The target is thiamine diphosphokinase from Parachlamydia, with this sequence: MSNAALIANGEIVDLAWTSMQLRRFSFLAAVDGGLNHCLNMQLVPDLLIGDLDSVLPEALQTYASVPICKFPVLKDDTDLALAVQILLQKGFESITVFGGTGNRLDHTLSNIYLMSRYPLHVKMQSKFESAFFLKENERLQTFSGQTISLIPFNGSVQQVSTKGLLWDLHQQTLDFSFLSQSNSCIGSSVEITFVQGSLLCCLQNPG

The binder is a nanobody, numbered sequentially along its chain, and it starts as: EVQLVESGGGLVQAGGSLRLSCVASGITGGLWAMAWYRQPPGNERDWVATILGSLTNYADSVKGRFTVSRDNAKNTLYLQMNSLEPEDTATYYCWDIVKMIWGQGTLVTVSS

Here is the predicted structure of the unmutated complex.
């Protein structure tokens, strides 16, 4: 399966681990200041996207030969959103965003909204956390003791049922007054079903 | 096999206009994400303009003078260049961002 990674300019907590993960992808695009992370990780992206105002001069010099899709984003679209659209047009079915959280809360929230528009395609990844929107009937690979949170997004999520959590849900509505945060997986898989709504899943990874 | 072929370059007096064309061959399914670059004599390639879907953007040095457009029925990208200045002298290249393919270039010379 052809997969691509985006490196944004949010927080990268472990450069060595992240560098190792990024080398496994068939295509790497750096978005704006994400190029500074590429410099720190000694990675060469295949494409650079954005207006580059937050890119250090050293990174621009080091990566002068990398193709640039220069497109200053002034209104509704973010450079990350444009990057996702370019990768989808290139035919990638799976897009993993590194550096999509941290630094600024408003950017993190905006990136979660972006993920919700592409739930079958886009996820966020860091050393300690994976975040993605679930299909209405999903089976996740897990391990015993893994922390998982199920968070309704943009309203309620109806008839949520799970199999394989310490506190399984049984036809439960999730909304602002009832979330399934910091639940625990009890085996190697978790089944999750729901009828309608946008359900964000956060999986914690051991450090 | 996909190729990009630029045309429409030539010698023009300062203040004049040229329209460059970039024809895509090999049936690509449209020109959704395309860019124009230019390489002045003895210099690196500089970004000129980008078109992404319906969005366009331009380098500050050409804003208001250059217009990028495309005709998907003809698989052709255009660059309309008005009010040309000697500093616009360069080889102009089109670039398909999705396929990451460059054209061969077309030379534009603007004389004073």
């Amino acid at each position: 399966m052809s997969n691509a990674a985006l490196i944004a300019n949010g927080e990268i907590v472990d450069l060595a681990w992240t560098s190792m993960q990024l080398r496994r992808f068939s295509f790497l695009a750096a978005v704006d200041g994400g190029l500074n992370h590429c410099l720190n990780m000694q990675l060469v992206p295949d494409l650079l996207i954005g207006d580059l105002d937050s890119v250090l001069p050293e990174a621009l010099q080091t990566y002068a030969s990398v193709p640039i899709c220069k497109f200053p984003v002034l209104k509704d679209d973010t450079d990350l959103a444009l990057a996702v659209q370019i990768l989808l047009q290139k035919g990638f079915e799976s897009i993993t965003v590194f550096g999509g959280t941290g630094n600024r809360l408003d950017h993190t929230l905006s990136n979660i909204y972006l993920m919700s528009r592409y739930p079958l395609h886009v996820k966020m990844q860091s050393k300690f956390e994976s975040a993605f929107f679930l299909k209405e009937n999903e089976r996740l690979q897990t391990f015993s003791g893994q922390t998982i949170s199920l968070i309704p997004f943009n309203g309620s999520v109806q008839q949520v049922s799970t199999k394989g959590l310490l506190w399984d849900l049984h036809q439960q509505t999730l909304d602002f007054s009832f979330l399934s945060q910091s639940n625990s997986c009890i085996g190697s898989s978790v089944e999750i079903t729901f009828v309608q709504g946008s359900l964000l899943c956060c999986l914690q990874n051991p450090g | 096999e996909v190729q990009l072929v630029e045309s429409g370059g030539g010698l023009v007096q300062a203040g004049g206009s040229l329209r460059l064309s970039c024809v895509a061959s090999g049936i690509t399914g449209g020109l959704w994400a395309m860019a124009w670059y230019r390489q002045p004599p003895g210099n690196e390639r500089d970004w000129v303009a980008t078109i992404l879907g319906s969005l366009t953007n331009y380098a500050d040095s050409v804003k208001g003078r250059f217009t990028v457009s495309r005709d998907n029925a003809k698989n052709t990208l255009y660059l309309q260049m008005n009010s040309l200045e000697p500093e616009d002298t360069a080889t102009y290249y089109c670039w398909d961002i999705v396929k990451m393919i460059w054209g061969q270039g077309t030379l534009v010379t603007v004389s004073s």

The site on the target spans strand residues Phe27, Leu47 and Ile68 to Phe71, nearby loops, and a helix face running from Leu82 to Lys90. All structures and binding outcomes here come from computational prediction, with nothing measured. Each step edits the best design so far, called the current lead.

How does Leu55Phe + Ile97Phe alter the interaction with the target? The predicted interaction is greatly diminished. Binder Leu55 in CDR2 originally rests on target Phe71, and binder Ile97 in CDR3 on target Cys69. With both rings added, no reliable binding arrangement emerges. Bulk may be the problem, though neither edit is isolated.

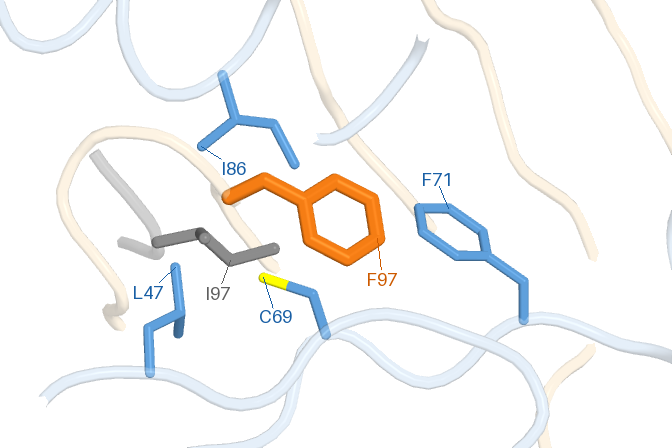
Ile97Phe near target Leu47, Cys69, Phe71 and Ile86, with the old side chain gray, the new one orange and target residues blue. Only one of the repeated predictions is pictured each time, with dashes for its possible hydrogen bonds; some don't hold up in repeat predictions, and the text doesn't count them.

After Leu52Ile + Val98Ile, how well does this binder bind? It is expected to bind better, and becomes the current lead. Binder Ile98 keeps valine's contacts with target Gln89 and Lys90, including a backbone hydrogen bond to the lysine, and also reaches target Ile86. Binder Ile52 only grazes target Cys69, Phe71 and Ile86, where leucine sat closely. The extra carbon at 98 plausibly helps, but the edits share the credit.

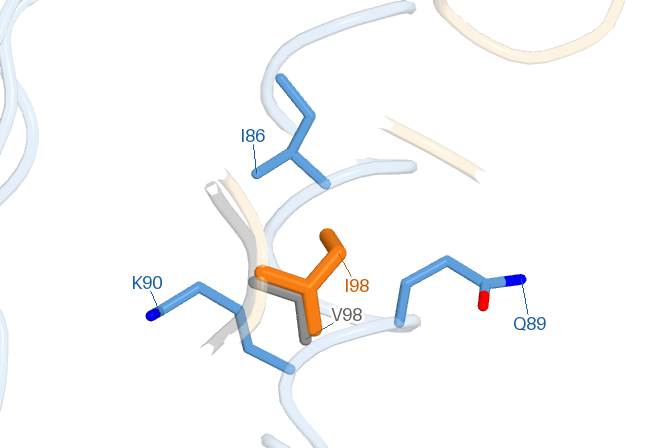
Val98Ile beside target Ile86, Gln89 and Lys90.

What happens to binding if we go with Leu55Ile + Ile97Arg? Predicted binding gets much weaker, and the binder cannot be placed with confidence. In the current lead, Leu55 only brushes target Leu82, while Ile97 lies against target Cys69. A long, charged arginine probably suits that nonpolar contact poorly.

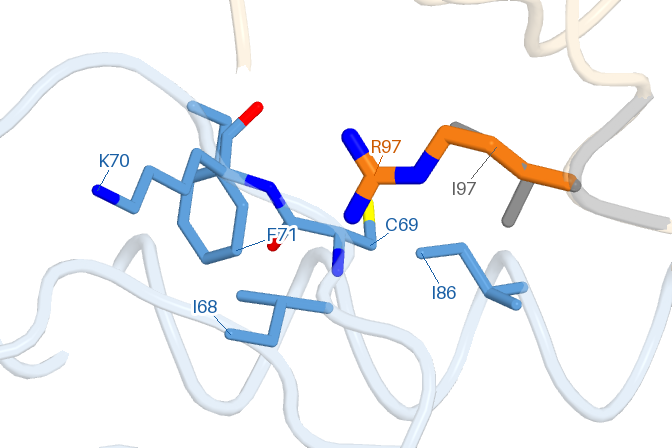
Ile97Arg, overlaid on the earlier pose, near target Cys69, Phe71 and Ile86.

Does Thr50Asn + Ile97Pro weaken or strengthen the grip? It weakens the modelled grip sharply, and the binder sits differently. Binder position 50 trades a hydrogen bond to the backbone of target Lys70 for one to that of Pro72. Binder position 97 leaves target Cys69 for Phe71 and Leu82, perhaps because proline constrains the loop.

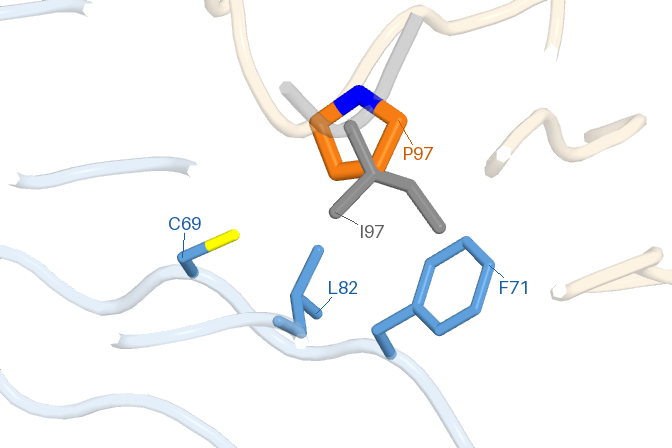
Ile97Pro near target Cys69, Phe71 and Leu82, with the old binder overlaid on the new pose.

How does Trp32Phe + Gly53Asn + Asn57Met alter the interaction? The computed interaction is enhanced, and all three edits carry forward. Binder Met57 meets target Phe71 and Pro72 as asparagine did, but its nonpolar chain may suit those rings better. In CDR1, Phe32 keeps target Gln85 and Gln89 while giving up Ile86, and binder position 53 makes no lasting contact either way. Binder Trp47 also gains target Phe71, and binder Leu55 settles onto target Leu82. No single edit can claim the gain.

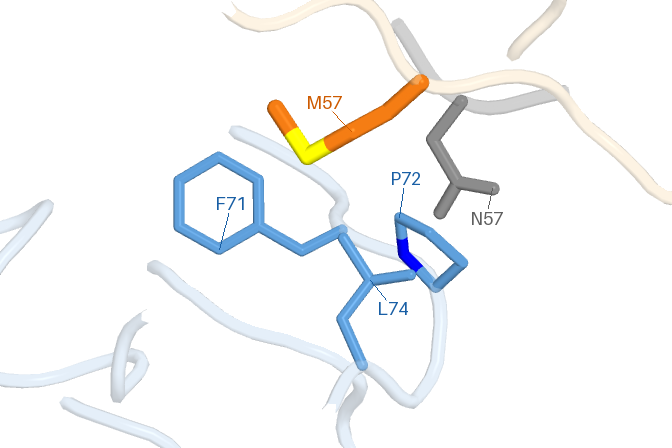
Asn57Met beside target Phe71, Pro72 and Leu74.

After Ile98Asp, how well does the nanobody bind? Far less well, by prediction, with no dependable pose. Binder Ile98 lies against target Ile86, Gln89 and Lys90. Aspartate might seem a good partner for lysine, but this spot appears to reward nonpolar contact, and burying a charge is costly.

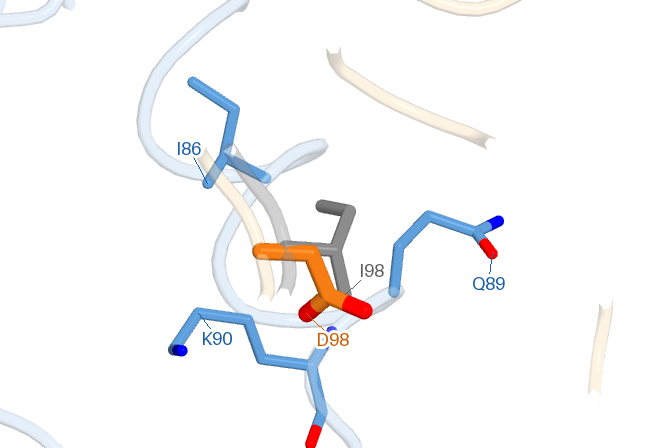
Ile98Asp with target Ile86, Gln89 and Lys90.

What happens if we go with Phe32Leu + Thr50Trp + Met100Tyr? Predicted binding falls steeply, and the binder's placement becomes uncertain. The step disturbs three contacts: binder Phe32 on the target helix, binder Thr50 on the backbone of target Lys70, and binder Met100 on target Phe27 and Pro67. Tryptophan may crowd the strand, but any of the edits could contribute.

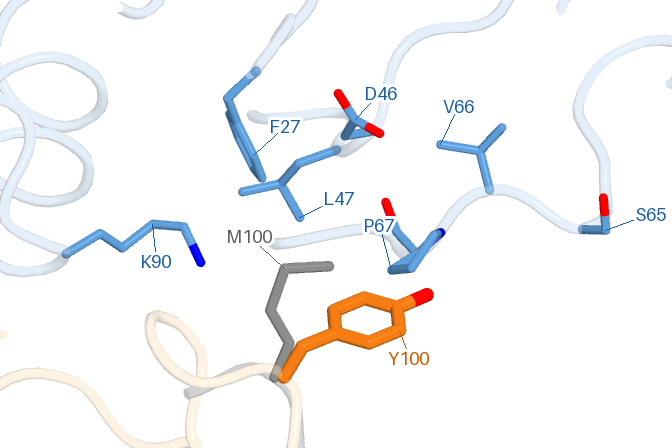
Met100Tyr, overlaid on the earlier pose, near target Phe27, Leu47 and Pro67.

Does Leu55Ser strengthen or weaken the grip? It greatly weakens the predicted grip. Binder Leu55 presses against target Leu82, whereas the small, polar serine finds no consistent partner. Since this edit comes alone, it suggests that the contact between the two leucines matters.

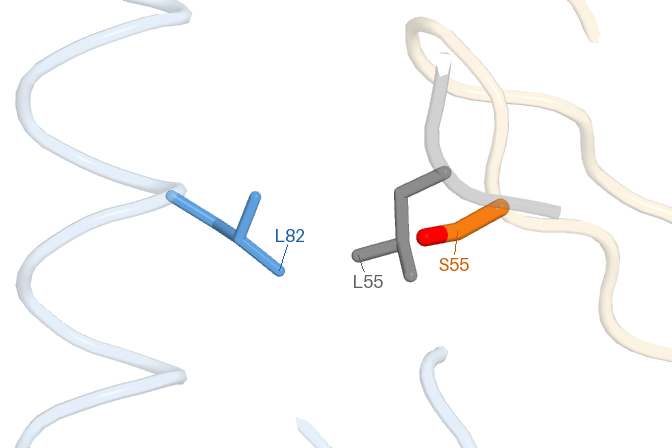
Leu55Ser beside target Leu82.

How does Met100Asp alter the interaction? The modelled interaction is much diminished. Binder Met100 covers target Phe27 and Pro67, and the short, charged aspartate loses both. Binder Ile97 gains a backbone hydrogen bond to target Lys90, apparently too little to make up for the uncovered patch.

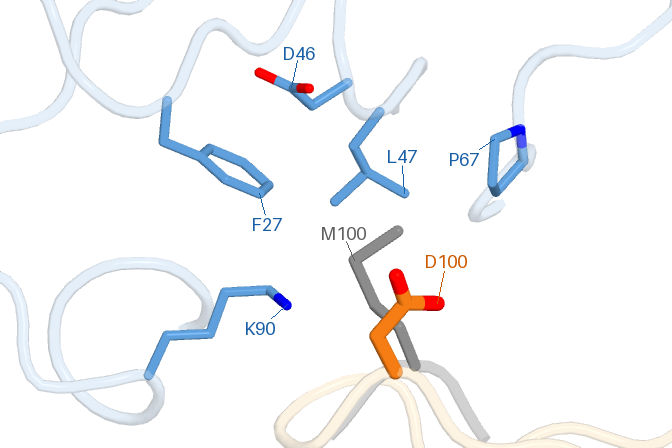
Met100Asp near target Phe27, Asp46, Pro67 and Lys90.

After Thr50Gly + Leu55Ile + Met100Asn, how well does it bind? It is expected to bind far less well. Binder Gly50 loses the hydrogen bond to target Lys70, binder Ile55 only skims target Leu82, and binder Asn100 keeps target Pro67 without Phe27. These losses together seem to outweigh closer contact between binder Ile52 and target Leu82.

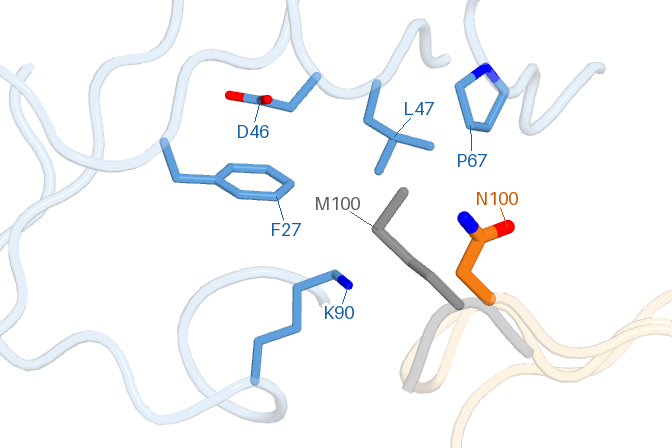
Met100Asn near target Phe27, Leu47 and Pro67.

What happens to binding with Met57Leu? It is predicted to get weaker. Both side chains lie against target Phe71 and Pro72, so the contacts do not explain the difference.

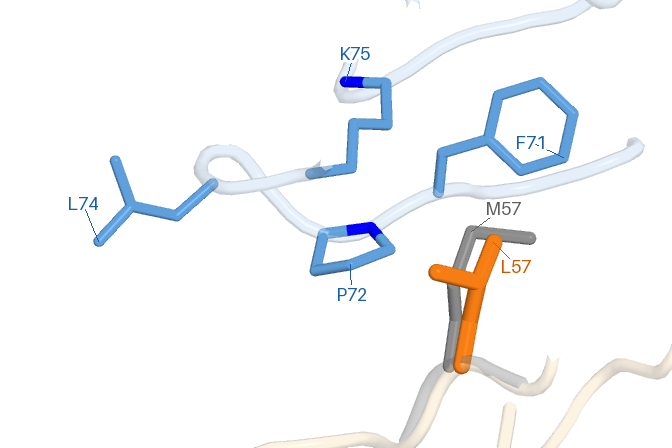
Met57Leu beside target Phe71, Pro72, Leu74 and Lys75.

Does Met57Phe + Met100Glu weaken or strengthen the grip? Neither: the computed grip is essentially unchanged, and the current lead stays. Binder Phe57 adds target Leu82 to Phe71 and Pro72, while binder Glu100 exchanges target Phe27 and Pro67 for a salt bridge with Lys90. Nearby contacts shift too, with binder Ile52 replacing binder Leu55 against target Leu82. Gains and losses may simply cancel.

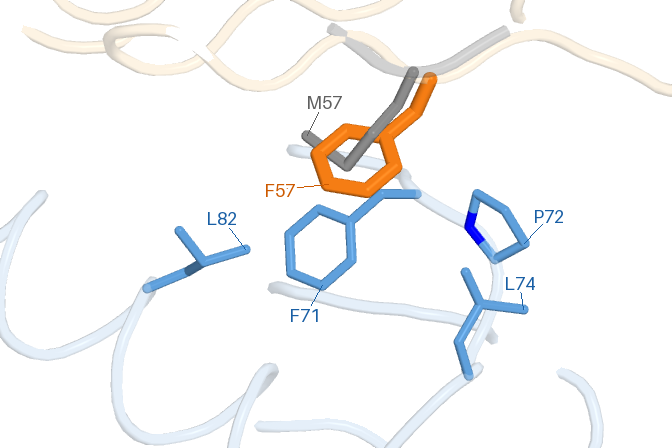
Met57Phe beside target Phe71, Pro72, Leu74 and Leu82.

How does Phe32Trp + Thr50Ser + Ile98Phe alter the interaction? It is greatly diminished in the prediction, which offers no trustworthy pose. The starting binder accommodates Trp32, and serine retains a hydroxyl that could bond to target Lys70. Suspicion therefore leans toward the ring at binder position 98, next to the target helix, though this step cannot isolate it.

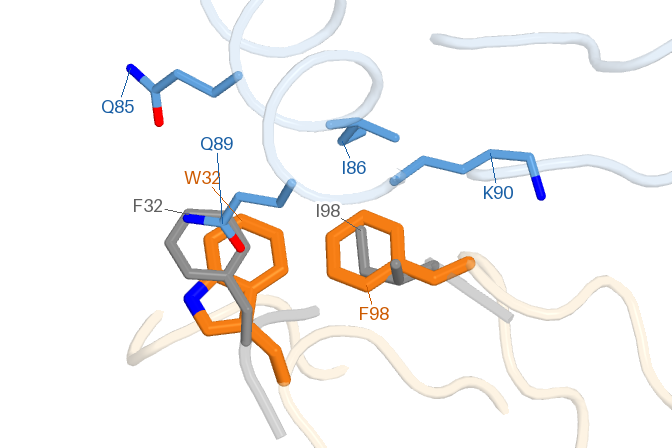
Ile98Phe and Phe32Trp with target Gln85, Ile86, Gln89 and Lys90.

After Ile97Val, how well does this binder bind? Better than before, by prediction, making this the current lead. Valine is one carbon smaller, yet keeps the contacts isoleucine now has with target Cys69 and Ile86. Binder Thr50 gains contact with target Phe71, and binder Ile52 with target Leu82, suggesting that trimming one side chain lets its neighbors sit closer.

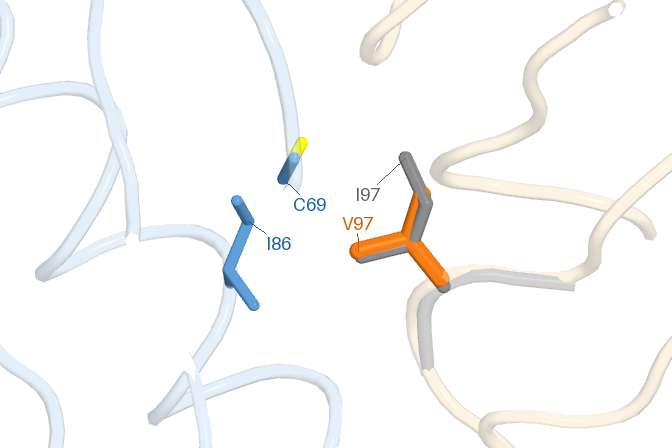
Ile97Val beside target Cys69 and Ile86.

What happens if we go with Leu55Tyr + Ile98Val? Modelled binding gets much weaker. Binder Tyr55 still meets target Leu82, but binder Val98 no longer reaches target Ile86. Binder Phe32 picks up that residue, while binder Thr50 loses target Phe71. This fits a preference for isoleucine at 98, although the tyrosine may also cost something.

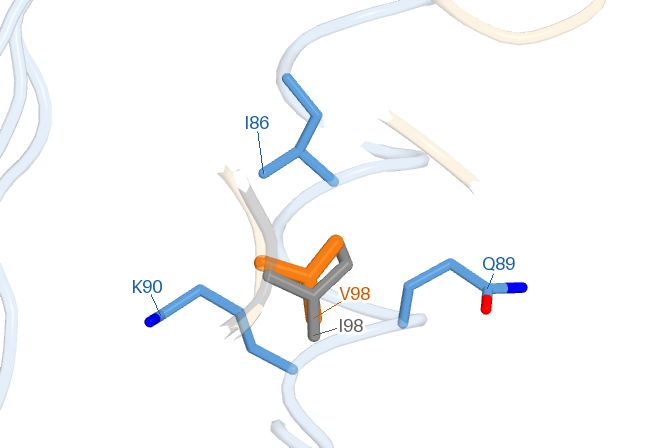
Ile98Val beside target Ile86, Gln89 and Lys90.

Does Ile98Phe alone strengthen or weaken the grip? It weakens the predicted grip severely, leaving no convincing pose. Phenylalanine is nonpolar too, so the surface formed by target Ile86, Gln89 and Lys90 seems to select for isoleucine's size and shape as well.

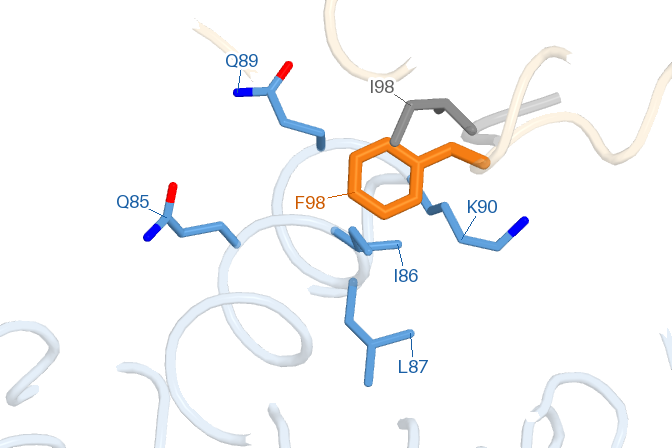
Ile98Phe, overlaid on the earlier pose, near target Ile86, Gln89 and Lys90.

How does Phe32Met + Met100Glu alter the interaction? The computed interaction is much diminished, and the pose is uncertain. The binder gives up both its ring against target Gln85 and Gln89 and its methionine against target Phe27 and Pro67. Binder Glu100 was tolerated alongside Phe57, so either Met32 hurts or the glutamate depends on that earlier setting, perhaps both.

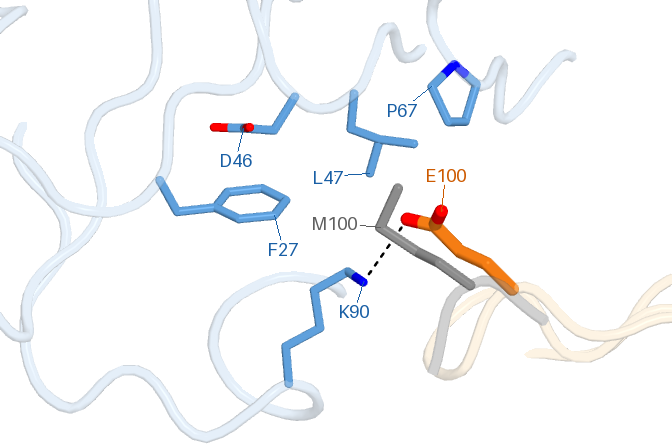
Met100Glu with target Phe27, Asp46, Pro67 and Lys90.

After Leu55Arg + Val97Ile + Met100Thr, how well does it bind? It is expected to bind far less well. Binder Arg55 leaves target Leu82 for a salt bridge with Asp76, and binder Thr100 leaves target Phe27 and Pro67 for a hydrogen bond to Lys90. Binder position 97 keeps its partners, but binder Thr50 and Ile52 lose packing. The new polar links apparently cannot replace the lost nonpolar contact.

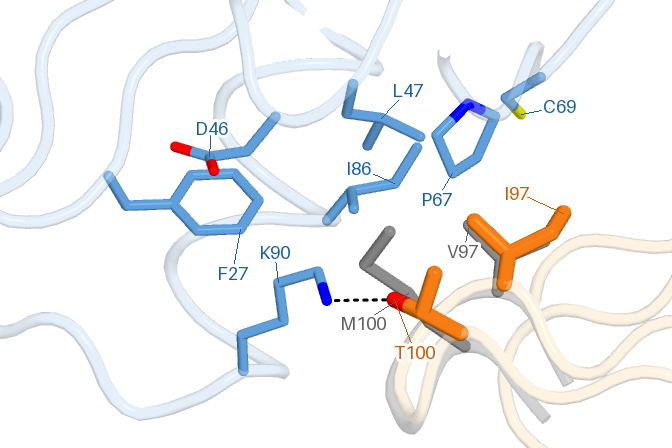
Val97Ile and Met100Thr near target Phe27, Pro67, Cys69, Ile86 and Lys90.

The best design overall carries Trp32Phe + Leu52Ile + Gly53Asn + Asn57Met + Ile97Val + Val98Ile. It has a confidently modelled interface and is predicted to bind far better than the start. Its sequence is: EVQLVESGGGLVQAGGSLRLSCVASGITGGLFAMAWYRQPPGNERDWVATIINSLTMYADSVKGRFTVSRDNAKNTLYLQMNSLEPEDTATYYCWDVIKMIWGQGTLVTVSS

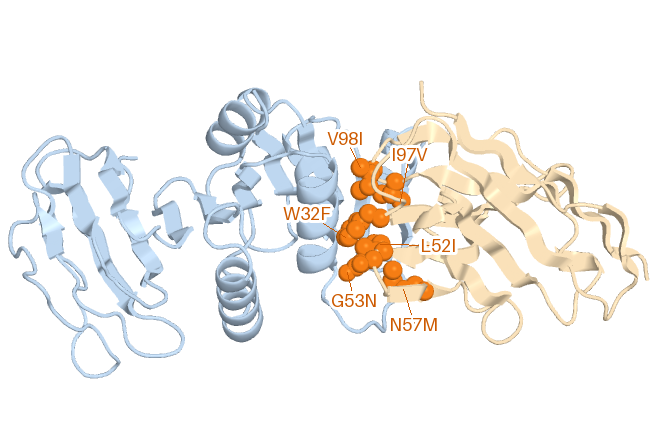
The final complex, with the target pale blue, the binder pale orange and side chains that differ from the start as orange spheres.

The predictions favor a closely fitted, mostly nonpolar binder surface. In CDR3, that means a compact valine at 97 against target Cys69 and Ile86, isoleucine at 98 against the target helix, and methionine at 100 over target Phe27 and Pro67. In CDR2, they favor leucine at 55 on target Leu82 and methionine over leucine at 57 on target Phe71 and Pro72. Binder Phe32 and Ile52 also meet the helix, though neither is tested alone.

Around these, the favored design keeps hydrogen bonds from binder Tyr37 and Thr50 to the target strand's backbone, along with the unedited binder Trp47 and Trp95 against the same stretch. The predictions argue against aspartate or a ring at 98, and against short polar residues at 55 or 100. Less directly, they disfavor bulk, charge or proline at 97, and trading nonpolar contact for a salt bridge.